The target is actin-depolymerizing factor 3 from a flowering plant: MANAASGMAVHDDCKLKFMELKTKRTHRFIIYKIEELQKQVIVEKIGEPGQTHEDLAASLPADECRYAIFDFDFVSSEGVPRSRIFFVAWSPDTARVRSKMIYASSKDRFKRELDGIQVELQATDPTEMDLDVFKSRAN

The starting binder is a nanobody of 117 residues: EVQLVESGGGLVQPGRSLTLSCAASGFTIDGNWMGWYRQAPGKQRELVAAIRITTIFYADSVKGRFTISRDNAKNSIYLQMNSLRPEDTALYYCAAVIGAGDQKAYWGQGTQVTVSS

Computed backbone of the complex, before any changes:
């Protein structure tokens, strides 16, 4: 029996919640966690539509990796309402090296389950998730 | 079918007030961007005000004079326009952006606001 590949399985809720965010806009963000024992990615937390990038940053543990999807909602300097779907790879320097490796190696397969990601953001501390960072990456 | 129907435009004197309404059908406004744009003769269309959930934007030219609001139960947005000036004369459009990311924009047919003596 062959062992699982370098990536983790993706729980069905991951895609389901992403599609709800994308088409119904009922979630501001989704935080995903790898369950290492079960070798799968799961939905850990859902952000309410009224929450912001600050609430997303506050929901990420200081010393553990996560993935997140964020419906970044802004009005440009030209006064145009915009929205961008961000994929955030949260990999704090204080996380275990094994966890960083697992999240890095699983990322591309996981992203393929989530059709419609527009921007990827790598973040290792909360300052990499400030409003100005999101705005500069969104255009 | 998505539709946006504006109403409330008209001819008013400078310094007076006017309220525009936009009734939406075919979708719910709750989580989507809703906004008011205007286009004066010979000018480009410009965003006047926009609202989504708790986020509100106003163009600098109308701050302090115009107020955007919404009523989710009536699936409608409003623009309260106070202290109107001749330069506010324009065709005012209701607009919606439905969905996250690769969004579709929808427009009403517009309601004329004319400010003159």
């Amino acid at each position: 029996m062959a062992n699982a590949a370098s990536g983790m399985a993706v729980h069905d809720d991951c895609k389901l919640k992403f599609m709800e965010l994308k088409t119904k806009r009922t979630h501001r963000f989704i935080i995903y966690k790898i369950e290492e024992l079960q070798k799968q990615v799961i939905v850990e937390k859902i952000g309410e539509p009224g929450q912001t990038h600050e609430d997303l940053a506050a929901s990420l543990p200081a010393d553990e990796c996560r993935y997140a999807i964020f419906d970044f909602d802004f009005v440009s300097s030209e006064g145009v309402p915009r929205s961008r779907i961000f994929f955030v790879a949260w990999s704090p320097d204080t996380a275990r090296v094994r966890s960083k490796m697992i999240y890095a190696s699983s990322k591309d397969r996981f992203k393929r389950e989530l059709d419609g990601i527009q921007v990827e953001l790598q973040a290792t501390d909360p300052t990499e998730m400030d409003l100005d960072v999101f705005k500069s990456r969104a255009n | 079918e998505v539709q946006l129907v504006e109403s409330g435009g008209g001819l008013v004197q400078p310094g007076r007030s006017l309220t525009l309404s936009c009734a939406a059908s075919g979708f719910t406004i709750d989580g989507n961007w809703m906004g008011w744009y205007r286009q004066a003769p010979g000018k480009q269309r410009e965003l006047v005000a926009a609202i989504r959930i708790t986020t509100i934007f106003y163009a600098d030219s109308v701050k302090g004079r115009f107020t955007i609001s919404r009523d989710n139960a009536k699936n409608s947005i409003y623009l309260q326009m106070n202290s109107l000036r001749p330069e506010d004369t324009a065709l005012y459009y209701c607009a919606a952006v439905i969905g996250a990311g690769d969004q579709k924009a929808y427009w009403g047919q517009g309601t004329q606001v004319t400010v003159s003596s």

Numbering runs sequentially along each chain, without an antibody scheme. The site lies mainly on the target's strands, where acidic Asp71 and Asp73 sit near basic Arg25 and Arg28, and Phe74, Val75, Val80 and Pro81 offer nonpolar surface. The nanobody meets it with all three binding loops, CDR1 to CDR3, and some framework. All structures and outcomes here are computed rather than measured. Each step makes one or more replacements in the working design, the best so far, and is judged against it.

Would Arg52Tyr be a gain or a loss for binding to the target? A predicted loss. Arg52, in the binder's CDR2, forms salt bridges with target Asp71 and Asp73 and rests against Arg25. Tyrosine has no positive charge to offer the acids, which probably explains the result, though the variant's placement is too uncertain to read contacts from.

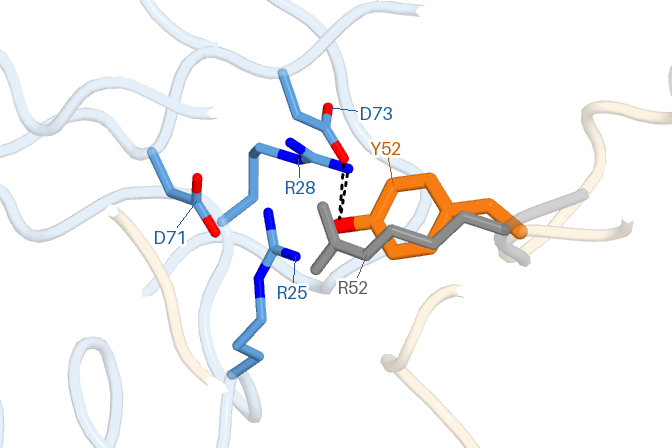
Arg52Tyr is shown near target Arg25, Arg28, Asp71 and Asp73, with the old side chain gray, the new one orange and target residues blue. Here and below, any dashes link polar atoms that lie close in one sampled model; a bond that most other predictions lack is treated as absent in the text.

Does Asp102Pro improve binding, or is it a liability? It is predicted to be a liability. Asp102 in CDR3 only grazes target Gln118, and the variant cannot be placed reliably, so contacts do not explain the loss. Proline may restrict the loop's shape.

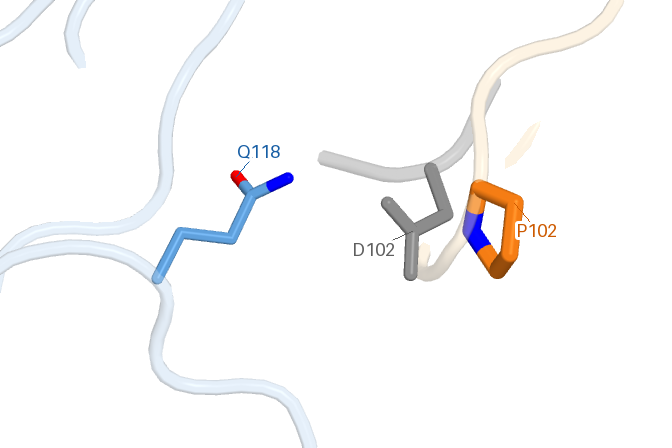
Asp102Pro is shown near target Gln118, with the variant laid onto the earlier design's pose.

What does Asp102Leu do to binding? It impairs predicted binding, again leaving the nanobody's placement uncertain. Leucine lacks proline's backbone constraint, so stiffness cannot account for both results. Perhaps this loop position prefers a polar or acidic side chain, despite its slight contact. Asp102 stays.

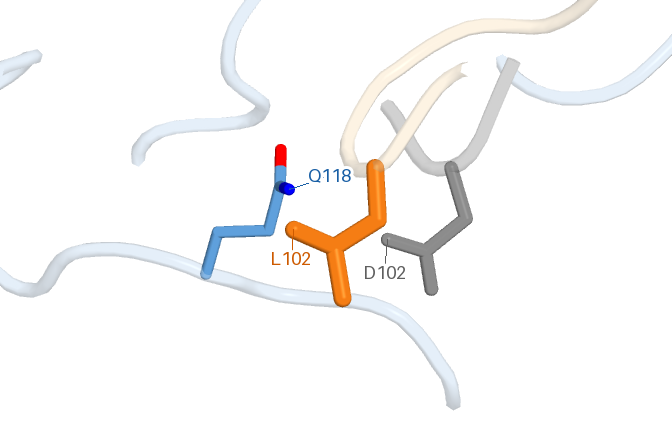
Asp102Leu is shown near target Gln118.

If the Trp33Phe variant were made, would it lose grip on the target? No, its grip is predicted to tighten. Trp33 in CDR1 hydrogen-bonds to target Asp73 and lies against Asp73 and Pro81. Phenylalanine gives up the bond, keeps the packing and adds target Arg82.

Nearby, binder Phe57 gains target Asp73 and Phe74, binder Leu47 trades Pro81 for Val75, and binder Ala100 leaves Ile85. The smaller ring may let the nanobody settle better against the strands. Phe33 joins the working design.

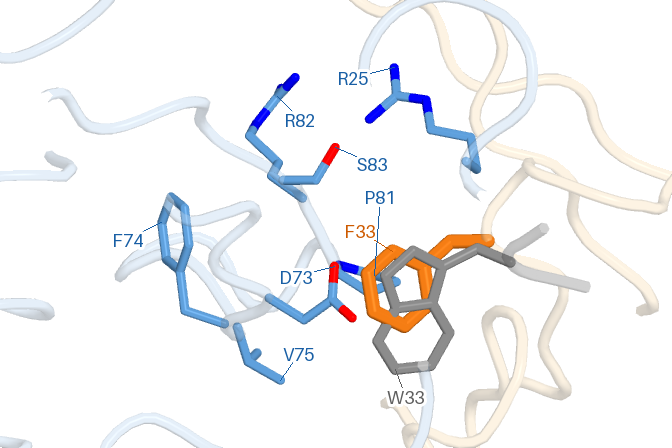
Trp33Phe is shown with target residues including Asp73, Pro81 and Arg82.

Does Thr54Ala + Ala100Ile make this a better or a worse binder? A better one, by prediction. In CDR2, Ala54 still sits against target Pro49 but lacks threonine's hydrogen bond to its backbone. In CDR3, position 100 goes from brushing target Gln118 to brushing Arg25. These contacts do not explain the gain, and neither replacement can be credited alone. Both are carried forward.

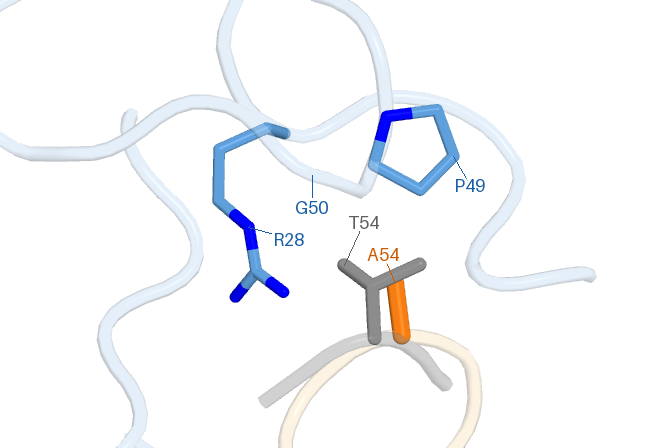
Thr54Ala is shown near target Arg28, Pro49 and Gly50.

Which direction does affinity move with Thr55Glu? Predicted affinity moves sharply downward. Thr55 in CDR2 hydrogen-bonds to target Arg28 and Asp73 and fits closely against the latter. The variant has no dependable placement, but a longer, negative side chain would plausibly crowd this spot and repel Asp73. Thr55 stays.

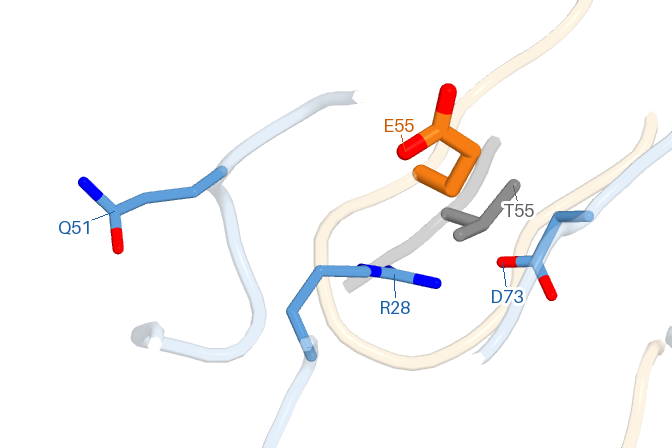
Thr55Glu is shown near target Arg28, Gln51 and Asp73.

Would Gln103Arg be a gain or a loss for binding? A computed loss. Gln103 in CDR3 makes a backbone hydrogen bond with target Arg82 and also hydrogen-bonds to Ser83. Arginine finds no lasting contact, and binder Val97 comes away from target Pro81. Its length, or its positive charge near Arg82, may unsettle the loop. Gln103 stays.

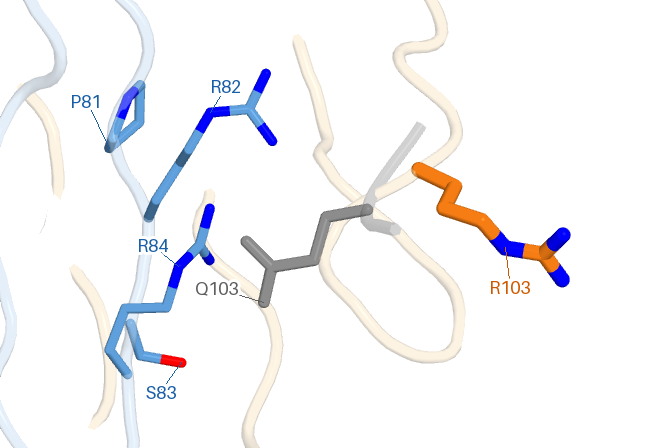
Gln103Arg is shown beside target Pro81, Arg82, Ser83 and Arg84.

Does Ala105Leu improve binding, or is it a liability? It improves predicted binding. Ala105 in CDR3 has no consistent contact with the target, whereas leucine just reaches target Val80. A little extra nonpolar contact may help, although so light a touch is only a partial explanation. Leu105 enters the working design.

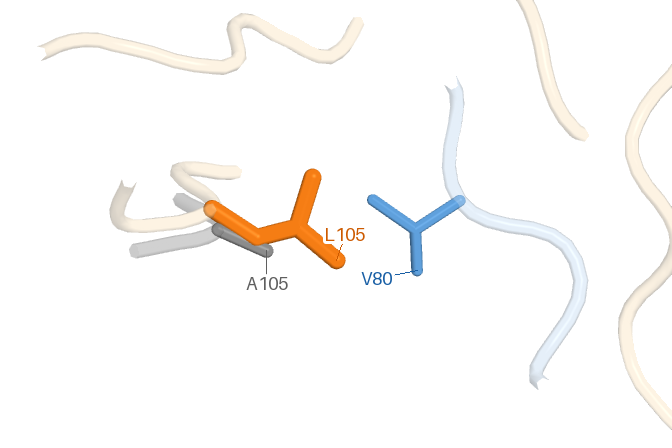
Ala105Leu is shown near target Val80.

What does Val97Trp + Ile100Val do to binding? The pair impairs modelled binding. In CDR3, Trp97 keeps valine's contact with target Pro81 and adds Val80, while Val100 skims only target Lys22, where isoleucine also skims Arg25 and Gln118. Binder Gln103 loses its hydrogen bonds to target Arg82 and Ser83. The bulky ring may displace the loop, but the two effects cannot be separated. Neither replacement is kept.

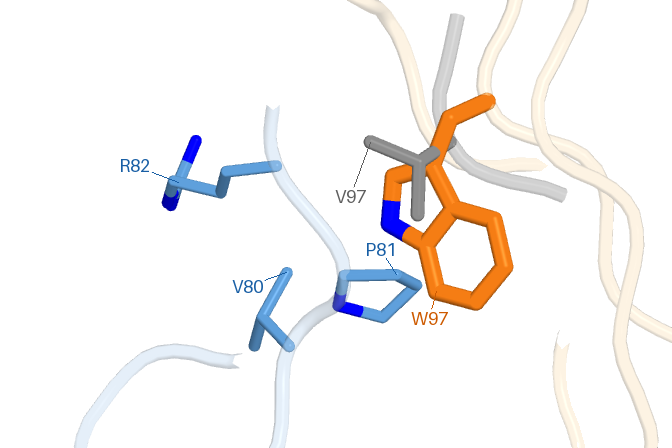
Val97Trp is shown beside target Val80, Pro81 and Arg82.

If the Arg52Gly variant were made, would it lose grip? Yes, its grip is expected to loosen greatly. Glycine gives up the salt bridges to target Asp71 and Asp73 and the packing against Arg25, with nothing stable in return. Binder Leu47 also loses target Pro81, which it touches in the working design, and binder Gln103 loses its bond to Ser83. Arg52 thus seems to anchor the wider interface, despite the like charges of target Arg25 and Arg28 nearby.

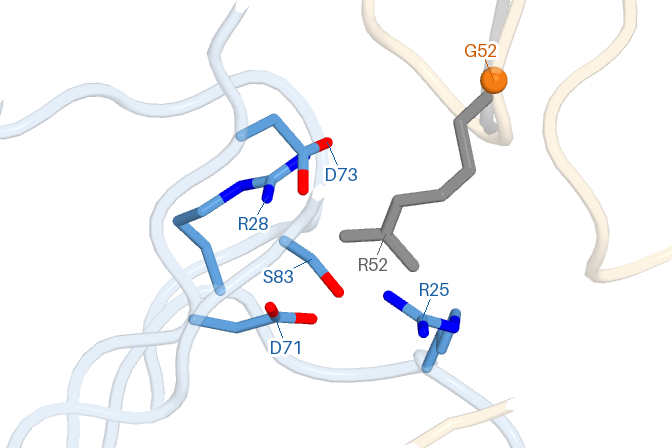
Arg52Gly is shown with target Arg25, Arg28, Asp71, Asp73 and Ser83.

Does Phe33Tyr + Leu105Phe make a better or a worse binder? A far worse one, by prediction. Tyr33 keeps the ring's contacts with target Asp73, Pro81 and Arg82 and adds a hydrogen bond to Asp73. Phe105 presses more fully on target Val80, and binder Phe57 gains target Pro81. These added contacts leave the loss unexplained. Burying a hydroxyl or fitting a larger ring may carry a cost, and either replacement could be responsible. Both are dropped.

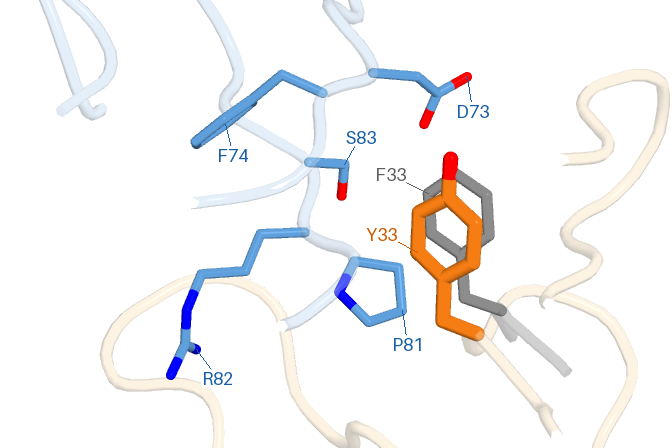
Phe33Tyr is shown with target Asp73, Phe74, Pro81, Arg82 and Ser83.

Which way does affinity move with Phe57Ile + Leu105Thr? Steeply downward, in the prediction. Phe57 in CDR2 spans target Asp73, Phe74 and Val75, but isoleucine reaches only Val75. Thr105, like leucine, just grazes target Val80. Binder Tyr37 loses its hydrogen bond to the backbone of target Gly79, and binder Leu47 and Val97 part from target Val75 and Pro81, respectively. The pair appears to loosen the fit across the nonpolar patch and is not kept.

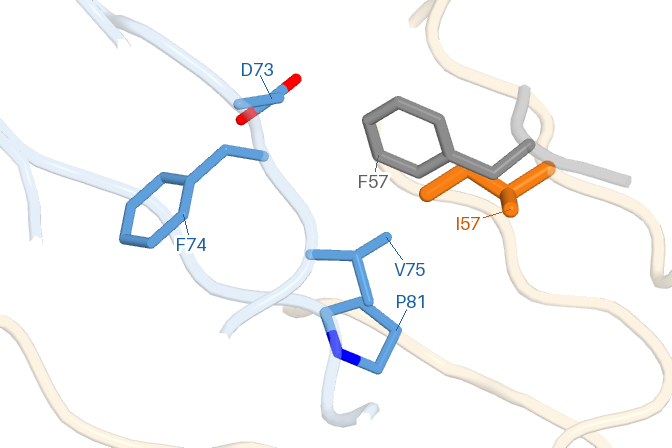
Phe57Ile is shown beside target Asp73, Phe74, Val75 and Pro81.

Would Gly31Leu + Phe57Ile fare differently from Arg52Glu + Phe57Arg? Taking Arg52Glu + Phe57Arg first, is it a gain or a loss for binding? A large predicted loss, with no trustworthy placement. Glutamate puts a negative charge where binder Arg52 pairs with target Asp71 and Asp73, and arginine replaces the ring covering target Phe74 and Val75. Either could hurt, and the working design is unchanged.

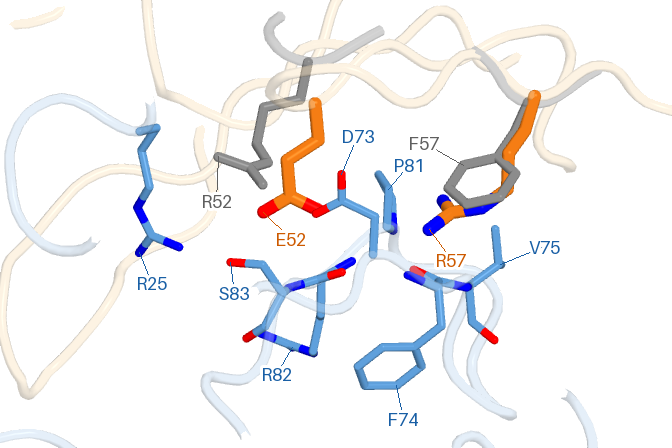
Arg52Glu + Phe57Arg is laid onto the earlier design's pose, near target residues including Arg25, Asp73, Phe74 and Val75.

Does Gly31Leu + Phe57Ile improve binding, or is it a liability? It is a predicted liability. Leu31 in CDR1 leans on target Arg25, which glycine hardly reaches. Ile57 again holds only target Val75, losing Asp73 and Phe74, and binder Leu47 again loses Val75. The repeated pattern casts suspicion on Phe57Ile, although it is not tested alone. Neither replacement is kept.

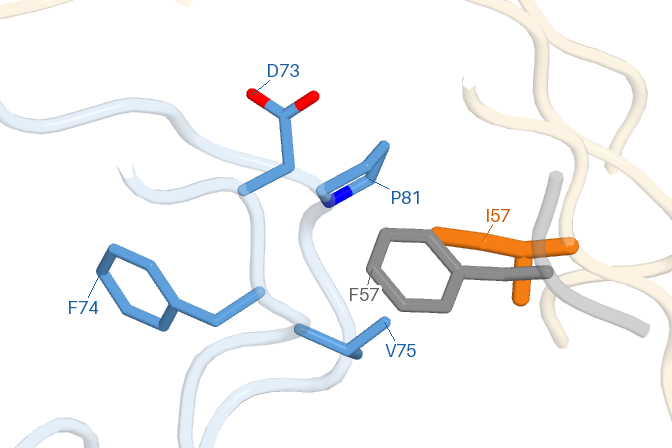
Phe57Ile is shown with target Asp73, Phe74, Val75 and Pro81.

What does Phe57Met do to binding? It impairs computed binding. Methionine touches target Asp73, Phe74 and Val75 just as phenylalanine does, so the contacts alone do not explain the difference. A flat, rigid ring may cover this strand better than a flexible chain, which would also fit the variants carrying isoleucine or arginine here. Phe57 stays.

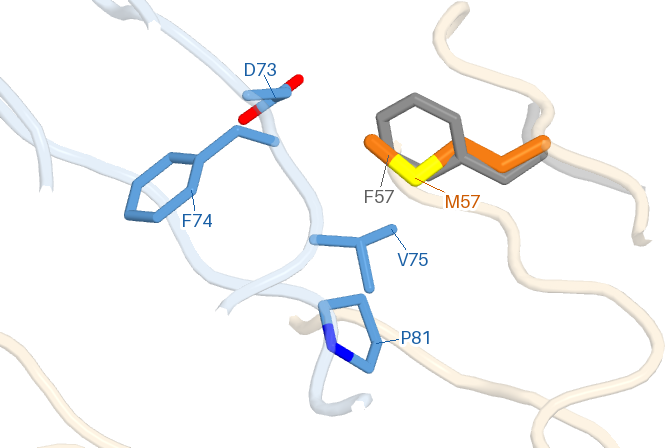
Phe57Met is shown beside target Asp73, Phe74, Val75 and Pro81.

The best design of the series carries Trp33Phe + Thr54Ala + Ala100Ile + Ala105Leu: EVQLVESGGGLVQPGRSLTLSCAASGFTIDGNFMGWYRQAPGKQRELVAAIRIATIFYADSVKGRFTISRDNAKNSIYLQMNSLRPEDTALYYCAAVIGIGDQKLYWGQGTQVTVSS

It ranks far above the start in predicted binding, and its interface is modelled with moderate confidence.

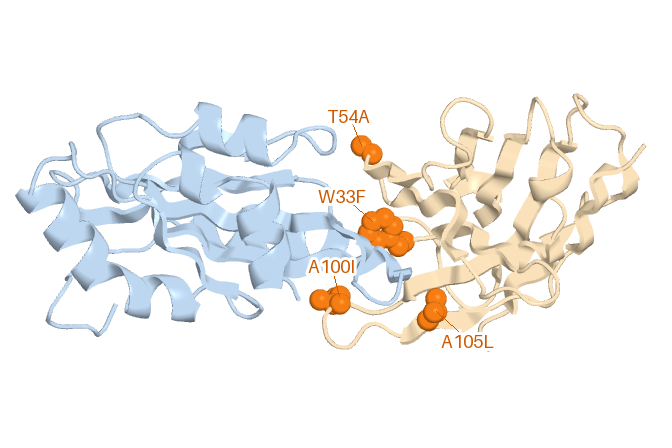
The whole final complex is shown with the target pale blue, the binder pale orange and the side chains that differ from the start as orange spheres.

Against this target, the predictions favor a binder whose CDR2 is fitted around target Asp73. That means positively charged Arg52 for the target's Asp71 and Asp73, small, polar Thr55 for its Arg28 and Asp73, and aromatic Phe57 across its strand from Asp73 to Val75. In CDR1, phenylalanine at 33 is preferred to tryptophan against target Pro81 and Arg82. Binder Leu47, Ala50 and Val97 add nonpolar cover on Pro81, while binder Tyr37 hydrogen-bonds to target Gly79 and binder Gln103 to Arg82 and Ser83. At the binder's edges, the predictions favor Asp102, Leu105 and, as a pair, Ala54 with Ile100.

They disfavor removing the charge at binder position 52, placing glutamate at 55 or arginine at 103, giving up the ring at 57, and putting proline or leucine at 102. Variants that add contacts through larger aromatic side chains also rank lower, so a close fit appears to count for more here than extra bulk.